# Eighteen Variants of a Nanobody Against an HNH Endonuclease

The target is an HNH endonuclease from Myxococcota; the sequence shown may be one domain of it.

Target sequence: MSSRTRWLVLAVVATDTTFVRARYGDHEAFIGKCLHCGARLVVGLDGEPVSRATIEHVLPRAHGGTDALENLALACARCNSEKGVRHDSKPRFDGRLAEVVESLAKRRMERWAEPPESLREAHARYLARREPPKKRR

Starting nanobody, with both chains numbered sequentially as shown: QVQLQESGGGLVQAGGSLRLSCAASGSTFSRFQMGWYRQAPGKLRELVAAITPSGYTAYADSVKGRFTISRDNAKNTVYLQMNSLKAEDTAVYYCNARQRSDFENYDYWGQGTQVTVSS

Predicted structure:
Amino acid sequence: MSSRTRWLVLAVVATDTTFVRARYGDHEAFIGKCLHCGARLVVGLDGEPVSRATIEHVLPRAHGGTDALENLALACARCNSEKGVRHDSKPRFDGRLAEVVESLAKRRMERWAEPPESLREAHARYLARREPPKKRR
Amino acid sequence: QVQLQESGGGLVQAGGSLRLSCAASGSTFSRFQMGWYRQAPGKLRELVAAITPSGYTAYADSVKGRFTISRDNAKNTVYLQMNSLKAEDTAVYYCNARQRSDFENYDYWGQGTQVTVSS
Repeated sequence: MSSRTRWLVLAVVATDTTFVRARYGDHEAFIGKCLHCGARLVVGLDGEPVSRATIEHVLPRAHGGTDALENLALACARCNSEKGVRHDSKPRFDGRLAEVVESLAKRRMERWAEPPESLREAHARYLARREPPKKRR
Repeated sequence: QVQLQESGGGLVQAGGSLRLSCAASGSTFSRFQMGWYRQAPGKLRELVAAITPSGYTAYADSVKGRFTISRDNAKNTVYLQMNSLKAEDTAVYYCNARQRSDFENYDYWGQGTQVTVSS
């Protein structure tokens, strides 16, 4: 996972009240909940997901969703995969998809916590930058 | 710390309107997510509306299109404009302020204001 992606995961963790610092084995991690199913998610203090959590757009990018922090959440890999097959890949933004998006947006707001101004500024710089070339190992 | 005081509740006929206000004391109001919750007798407290410092809002499905949350950071006040009121809106309405610091959550609550909608 790139350092840019790890940073974005930490920004989502910082704005999601379900994520708390807790002991995980012999070290600490952020432990919170999948936006869809509420399953436990574990993220390292460096932003690396331990539990295969992935960033999800509440409003899918295919339907005009942005990378605003309010539109981002963490989901378990299963829920994110299922949403992509059922909703994100559909050619139309129909009434059923609209209901799902509204429900997720409400859940995201119920968990929302305003980040410090410095994180808002860093996120704005993140959005303004070009996507880096694919990383070679 | 923040202290919250609700006002504007009362008795109103169905179809009528009320405007709730919540005054916050504290220099950090502009950093809080503010919300309105309600609780009817025998029911769990539920979110009605929330607003972030930047103005992003969300509403319960049951009030969407009828209620509007707003905030005035200069006056340290959050409002709930309630239109087209129904008997089902009868509840105690609570103002909430949420702060998250160092990955710990803090919620502050007002004492509540009664809204009663008569048919």

The structures, and the verdict on whether each change strengthened, weakened or preserved binding, all came from computation, not from experiment.

## 1. p.Gln33Met with p.Tyr56Leu

The first variant carried two mutations, p.Gln33Met in CDR1 and p.Tyr56Leu in CDR2, and together they are predicted to boost binding relative to the starting nanobody. In that reference, Gln33 lay against Trp112 of the target, while Tyr56 touched Glu70 and Met109. In the variant, Met33 contacted both Met109 and Trp112, and Leu56 kept only Glu70. Elsewhere, the binder's Arg100 gained a contact with Asp16, and Thr52 lost one with Trp112. A plausible reason is that methionine, being hydrophobic, suits the Met109 and Trp112 surface better than polar glutamine does, but the pair was tested together and the gain cannot be divided. Both mutations were carried forward in the new reference.

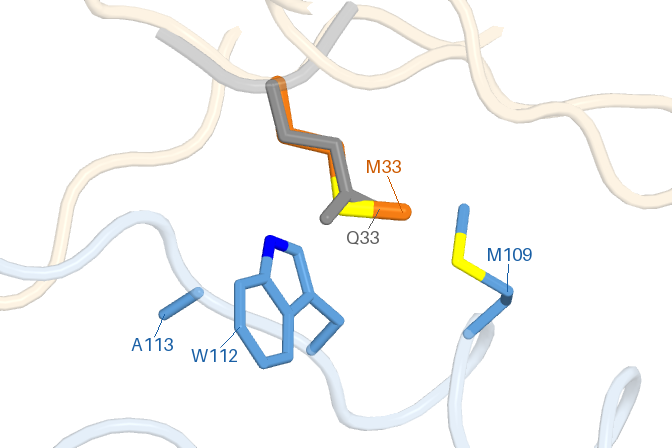
Close-up of p.Gln33Met, with the old side chain in gray, the new one in orange and target residues Met109, Trp112 and Ala113 in blue. Throughout, dashed lines are the polar contacts of just the one model drawn; the description keeps to bonds found in a majority of the models.

## 2. p.Asp102Ser

The p.Asp102Ser mutation, in CDR3, is predicted to diminish binding by a large margin. In the reference, Asp102 made only a light contact with the target's Arg21. The variant's interface was not modelled reliably, so there are no new contacts to compare. The likely cost is the loss of a negative charge close to a positively charged target residue, since serine is neutral as well as smaller. The reference stayed as it was.

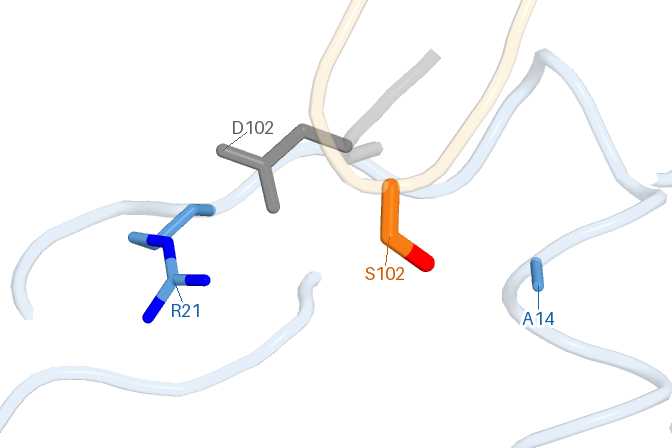
Close-up of p.Asp102Ser, laid onto the reference's pose, with target residues Ala14 and Arg21.

## 3. p.Arg100Tyr

Replacing Arg100, also in CDR3, with tyrosine is predicted to be strongly deleterious. The arginine side chain hydrogen-bonded to the backbone of four target residues, Val13, Ala14, Asp16 and Phe19, and also lay against Ala14, Asp16, Thr17 and Ala113. No dependable placement was obtained for Tyr100. Tyrosine has a single hydroxyl group, so it probably could not replace so many hydrogen bonds at once. Arg100 was retained.

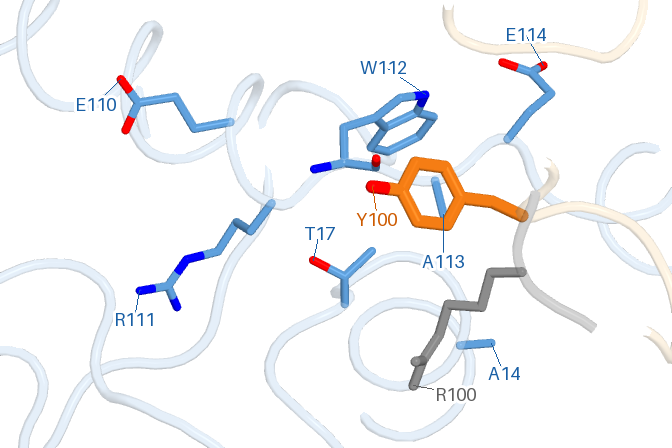
Close-up of p.Arg100Tyr, laid onto the reference's pose, with target residues including Ala14, Thr17, Trp112 and Ala113.

## 4. p.Leu56Gln

This CDR2 mutation is predicted to be neutral: the variant scored about level with the reference. Leu56 had rested against Glu70 of the target. Gln56 touched Glu70 and Met109, but only lightly. Exchanging a hydrophobic side chain for a polar one of similar length made little difference, which suggests that this position contributes modestly to the modelled interface. With no gain, leucine remained in the reference.

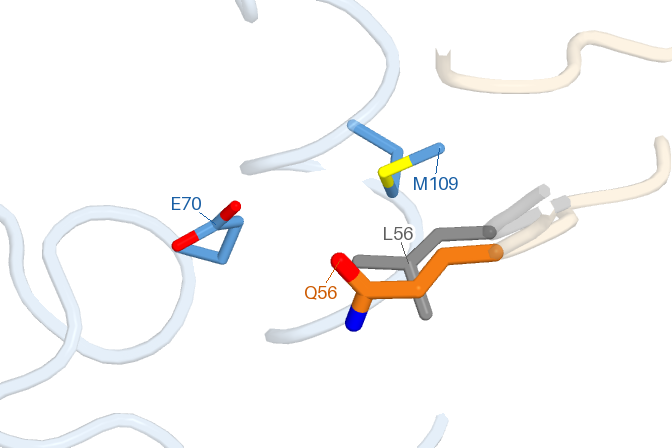
Close-up of p.Leu56Gln, with target residues Glu70 and Met109.

## 5. p.Leu56Phe with p.Arg100Leu

The variant combining p.Leu56Phe in CDR2 with p.Arg100Leu in CDR3 scored far below the reference. Before the change, Leu56 touched Glu70, while Arg100 held its hydrogen bonds to the backbone of Val13, Ala14, Asp16 and Phe19. Neither new side chain could be positioned with confidence. Leucine cannot form side-chain hydrogen bonds, so losing Arg100 may well account for much of the drop, but the two mutations were not separated and the share due to Phe56 is unknown. Neither was kept.

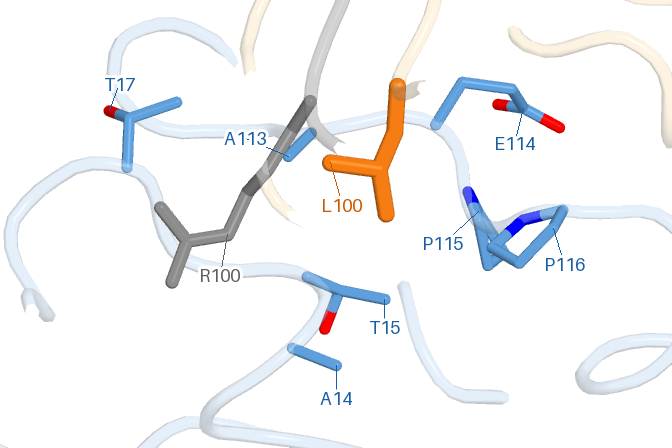
Close-up of p.Arg100Leu, with target residues including Ala14, Thr17, Ala113 and Glu114.

## 6. p.Arg98Glu

At the start of the CDR3 contact region, p.Arg98Glu is predicted to weaken binding greatly. The reference's Arg98 used its side chain to hydrogen-bond to the backbone of the target's Glu110. The model gave no trustworthy arrangement for Glu98. The mutation replaces a positive charge with a negative one near an acidic target residue, so repulsion may add to the loss of the hydrogen bond. Arg98 stayed.

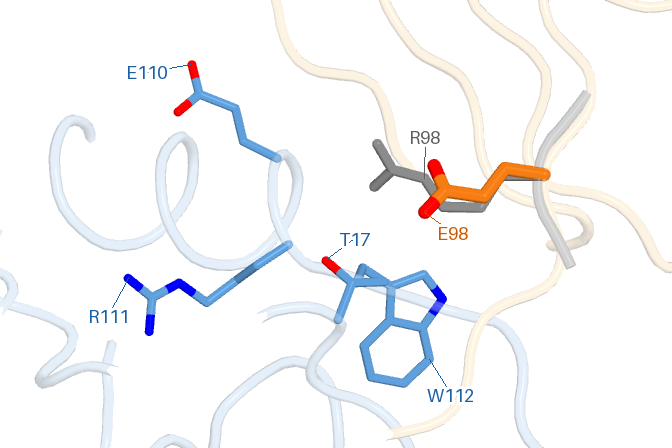
Close-up of p.Arg98Glu, laid onto the reference's pose, with target residues Thr17, Glu110, Arg111 and Trp112.

## 7. p.Met33Leu

The CDR1 mutation p.Met33Leu, although conservative, is predicted to make the nanobody bind much more weakly. Met33 had touched both Met109 and Trp112 of the target, whereas Leu33 kept only Trp112. The binder's Arg100 also lost its contact with Asp16. Both side chains are hydrophobic, so the difference probably lies in shape: leucine is shorter and branched. Even so, the contacts lost look small beside the size of the predicted drop. Met33 was kept.

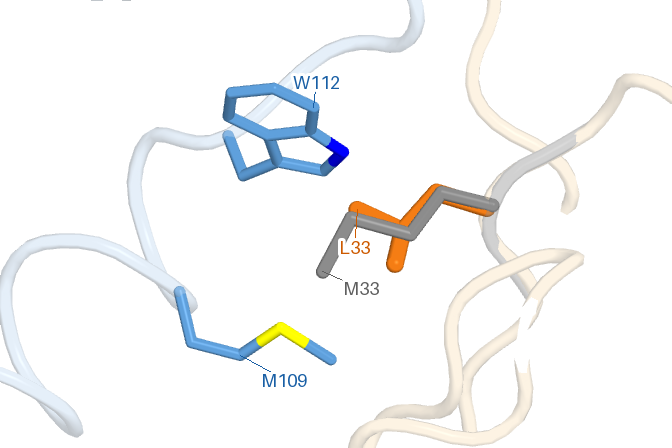
Close-up of p.Met33Leu, with target residues Met109 and Trp112.

## 8. p.Asp102Gly

Glycine at position 102 is predicted to be highly deleterious. Asp102 had touched the target's Arg21 lightly; Gly102 made no lasting contact with the target, and the neighboring Arg100 lost its packing against Thr17. Glycine has no side chain to offer Arg21, and it also tends to make a loop more flexible. Either effect could contribute, and the contacts do not distinguish them. The reference was unchanged, with aspartate still in place.

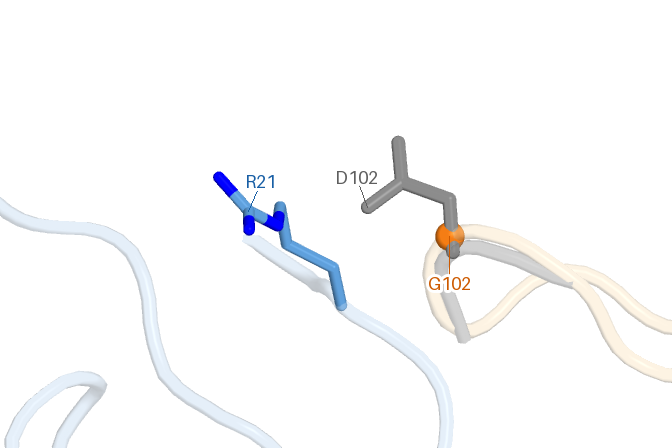
Close-up of p.Asp102Gly, with target residue Arg21.

## 9. p.Thr52Asn

The CDR2 mutation p.Thr52Asn is predicted to be beneficial, and the variant scored above the reference. Thr52 had packed against Met109 of the target. Asn52 made looser contacts spread over more residues: Glu70, Met109, Trp112 and Glu114. Asparagine is somewhat larger and more polar than threonine, which may help it reach this mixed surface, but such light contacts do not really explain the gain. Asn52 joined Met33 and Leu56 in the new reference.

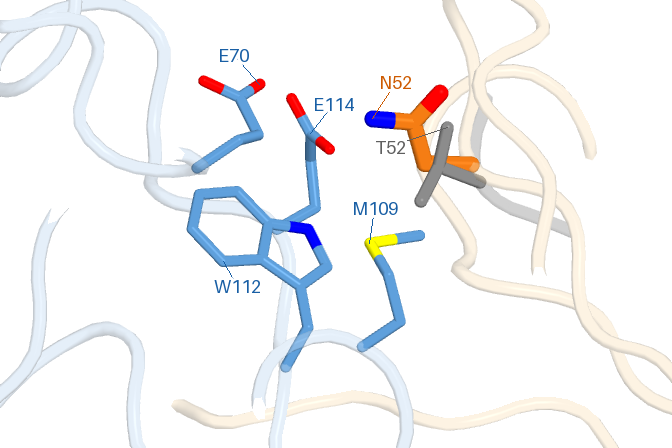
Close-up of p.Thr52Asn, with target residues Glu70, Met109, Trp112 and Glu114.

## 10. p.Met33Asn with p.Phe103Gly

Together, p.Met33Asn in CDR1 and p.Phe103Gly in CDR3 are predicted to diminish binding severely. Asn33 still touched Trp112 and formed a side-chain hydrogen bond to the backbone of Met109, and the binder's Ala50 gained a contact with Met109. Phe103, however, had packed against Val13, Ala14 and Phe30 of the target, and Gly103 held no stable contact. Arg98 lost its hydrogen bond to the backbone of Trp112, and Arg100 lost both its bond to Val13 and its packing on Asp16. The missing aromatic ring is a plausible cause, although this variant alone cannot apportion the loss. Both mutations were dropped.

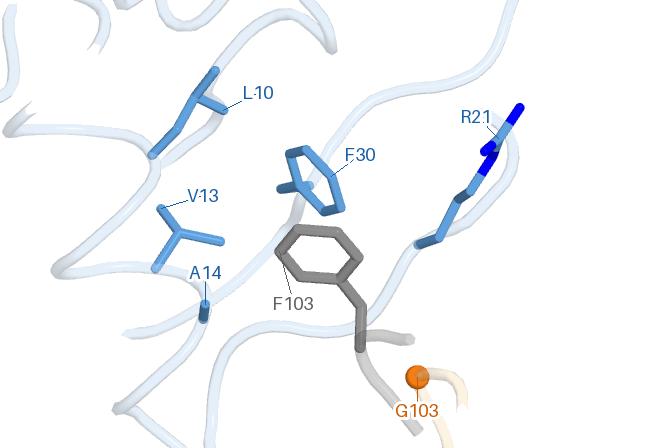
Close-up of p.Phe103Gly from the paired variant, with target residues Leu10, Val13, Ala14, Arg21 and Phe30.

## 11. p.Phe103Gly

On its own, p.Phe103Gly is also predicted to be strongly deleterious, so this mutation is enough to cause a large loss without any change at position 33. The reference's Phe103 packed against the hydrophobic residues Val13, Ala14 and Phe30. The altered interface could not be modelled with confidence. Glycine removes the entire hydrophobic side chain, and the simplest inference is that this part of the target is left without a partner. Phe103 remained.

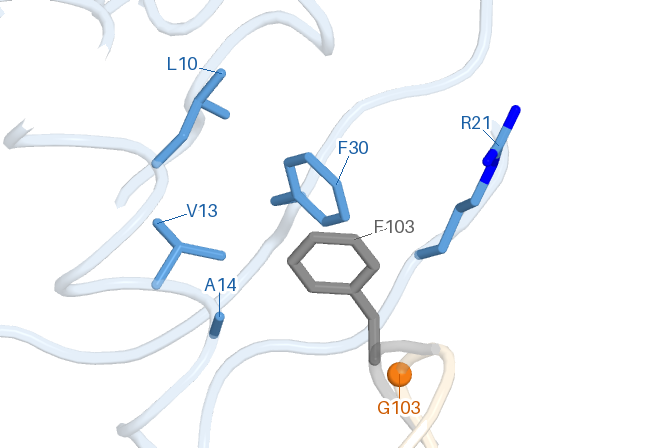
Close-up of p.Phe103Gly as a single mutation, with target residues Leu10, Val13, Ala14, Arg21 and Phe30.

## 12. p.Arg100Leu with p.Phe103Gly

This CDR3 double variant scored far below the reference. It removed two neighboring sets of contacts: the hydrogen bonds from Arg100 to the backbone of Val13, Ala14, Asp16 and Phe19, and the packing of Phe103 on Val13, Ala14 and Phe30. No reliable pose emerged for either replacement. Since p.Phe103Gly alone had already been predicted to cost a great deal, the result does not show how much p.Arg100Leu added. The reference kept both original residues.

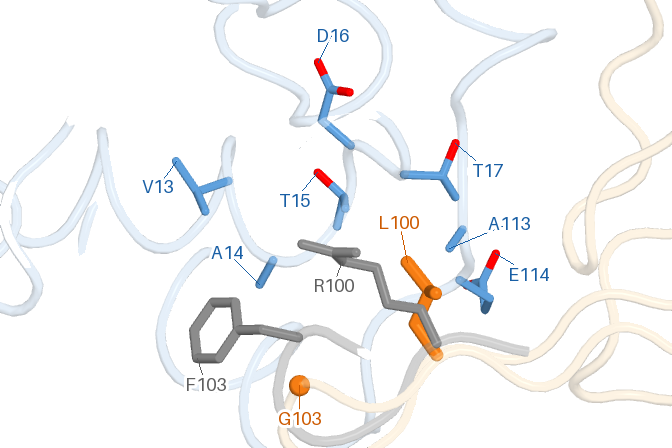
Close-up of p.Arg100Leu and p.Phe103Gly, laid onto the reference's pose, with target residues including Val13, Ala14, Asp16 and Thr17.

## 13. p.Arg100Gly

With glycine at position 100, the nanobody is predicted to bind far more weakly. Everything the Arg100 side chain supplied was removed: its hydrogen bonds to the backbone of four target residues and its packing against Ala14, Asp16, Thr17 and Ala113. The variant's own contacts could not be assigned with confidence. Having no side chain, glycine can replace neither the polar nor the packing role, which is probably reason enough. Arg100 was not replaced.

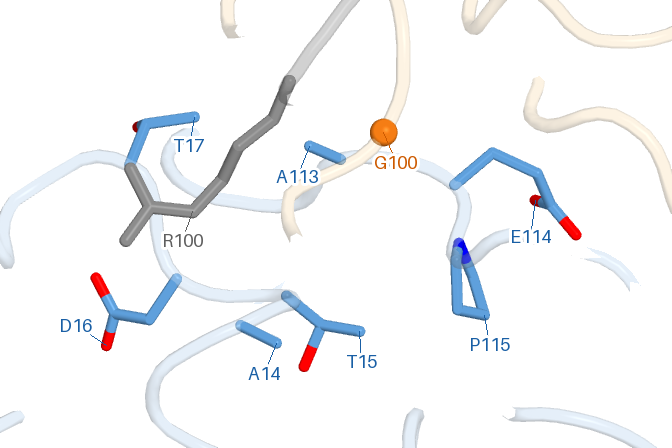
Close-up of p.Arg100Gly, laid onto the reference's pose, with target residues including Ala14, Asp16, Thr17 and Ala113.

## 14. p.Asn105Trp

Near the end of CDR3, p.Asn105Trp is predicted to reduce binding sharply. Asn105 both packed against the target's Thr17 and hydrogen-bonded, through its side chain, to that residue's backbone. The model did not settle on a credible position for Trp105. Tryptophan is much larger and mostly hydrophobic, so it probably neither fits the space used by asparagine nor reproduces its hydrogen bond. Asn105 was kept.

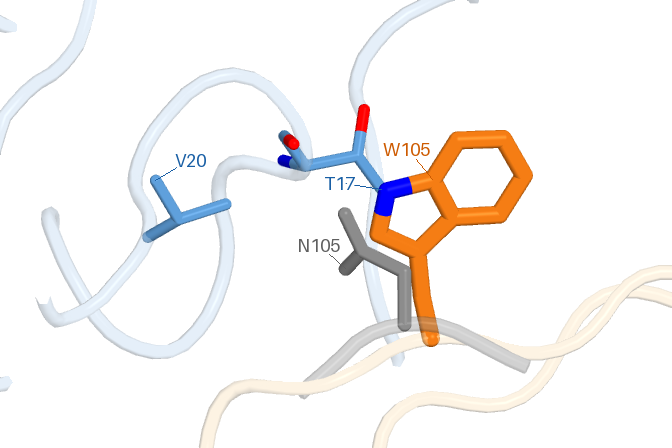
Close-up of p.Asn105Trp, with target residues Thr17 and Val20.

## 15. p.Arg100Lys

Even the charge-preserving mutation p.Arg100Lys is predicted to be highly deleterious. The reference's arginine bonded to the backbone of Val13, Ala14, Asp16 and Phe19; lysine's placement was too uncertain to compare. Lysine is also long and positively charged, but it ends in a single amine where arginine has a broader guanidinium group, so it can probably satisfy fewer of these partners. Positive charge alone therefore seems insufficient here. Arginine stayed in the reference.

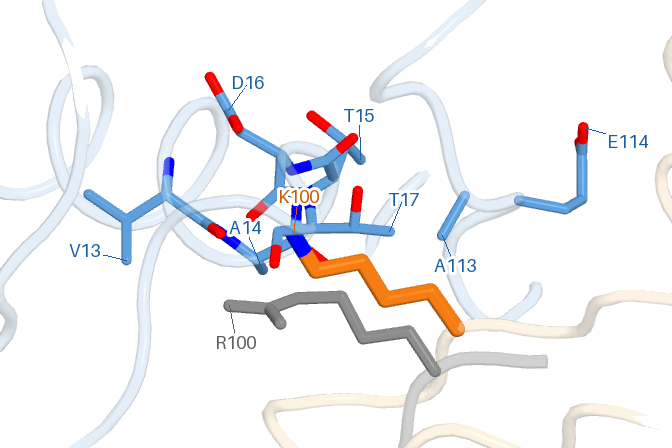
Close-up of p.Arg100Lys, laid onto the reference's pose, with target residues including Val13, Ala14, Asp16 and Thr17.

## 16. p.Asp102Asn

The p.Asp102Asn variant scored below the reference, a plain loss but a smaller one than serine or glycine had produced at this position. Asn102 still touched Arg21 of the target lightly, just as Asp102 had. Asparagine is nearly the same size as aspartate but carries no charge, so the likely cost is a weaker attraction to Arg21. The reference kept aspartate.

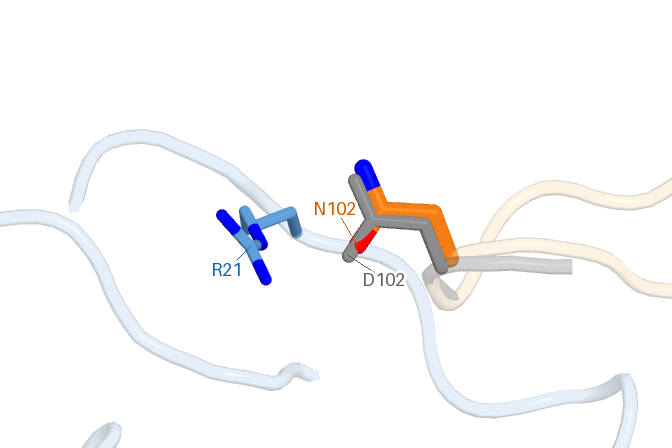
Close-up of p.Asp102Asn, with target residue Arg21.

## 17. p.Met33Trp with p.Tyr59Gln

Combining p.Met33Trp in CDR1 with p.Tyr59Gln in CDR2 is predicted to be strongly deleterious. Met33 had contacted Met109 and Trp112, and Tyr59 had grazed Lys106 of the target. Neither replacement was modelled in a dependable position. Tryptophan is considerably bulkier than methionine and may not fit the same space, but because Tyr59 changed too, the cause remains open. Both mutations were left out.

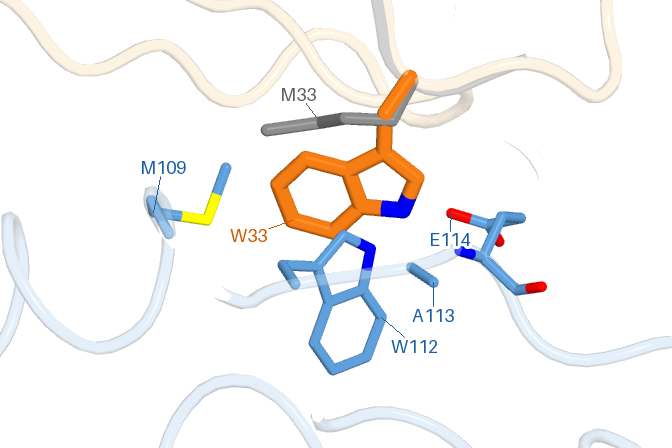
Close-up of p.Met33Trp, laid onto the reference's pose, with target residues Met109, Trp112, Ala113 and Glu114.

## 18. p.Ser101Pro

The CDR3 mutation p.Ser101Pro is predicted to boost binding. Neither Ser101 nor Pro101 made a stable contact with the target, so the effect must be indirect. The one recorded gain was at the binder's Arg98, which now packed against Thr17. Proline restricts the backbone, and it may favor a loop shape that presents the neighboring side chains well, though the contacts do not prove this. Pro101 was carried forward.

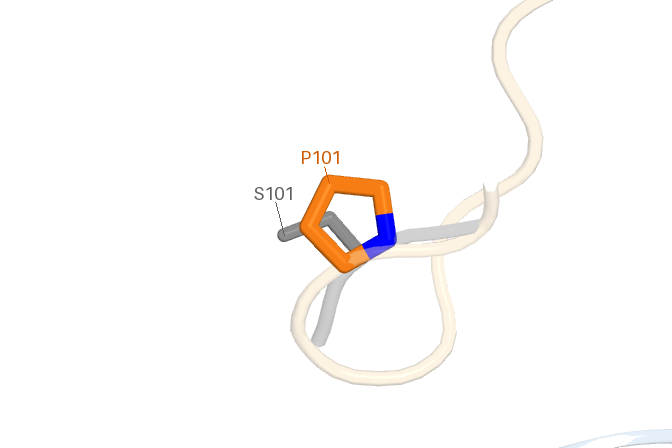
Close-up of p.Ser101Pro, with no target residue near enough to be drawn.

## The final design

The last variant was the best of the run. It carries p.Gln33Met, p.Thr52Asn, p.Tyr56Leu and p.Ser101Pro, and it is predicted to bind far more tightly than the starting nanobody. In its modelled interface, Asp102 forms a salt bridge with the target's Arg21, and Leu56 touches Met109 as well as Glu70.

Final nanobody sequence: QVQLQESGGGLVQAGGSLRLSCAASGSTFSRFMMGWYRQAPGKLRELVAAINPSGLTAYADSVKGRFTISRDNAKNTVYLQMNSLKAEDTAVYYCNARQRPDFENYDYWGQGTQVTVSS

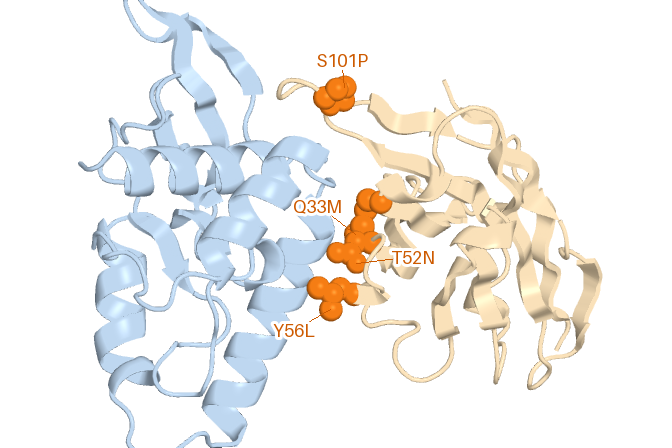
The whole final complex, with the target in pale blue, the nanobody in pale orange and the side chains that differ from the start as orange spheres.

## What this target wants from a binder

The predictions favor a CDR3 that places distinct side chains along the target's 13–21 stretch. Position 100 calls for arginine: tyrosine, glycine and lysine each brought a large predicted loss, and leucine failed in both combinations that included it. Position 103 needs a hydrophobic side chain for Val13, Ala14 and Phe30; phenylalanine served, glycine did not, and nothing else was tried. Asparagine at 105 suits Thr17, where tryptophan was strongly disfavored. Arginine at 98 suits the backbone around Glu110, where glutamate should be avoided.

Position 102 favors a negative charge facing Arg21. Asparagine cost less than serine or glycine, so size or loop behavior may matter as well. Proline at 101 is favored over serine, probably through its effect on the loop.

Against Met109 and Trp112, the predictions favor methionine at 33. Leucine alone was much worse, while asparagine and tryptophan failed only alongside other mutations. Asparagine is preferred to threonine at 52, for reasons the contacts leave unclear. Position 56 looks more forgiving, since leucine and glutamine came out level; phenylalanine there was never tested alone.

Leu47, Pro53 and Lys64 also touch the target, with Lys64 in a salt bridge to Glu102, but they were never varied, so their importance remains untested.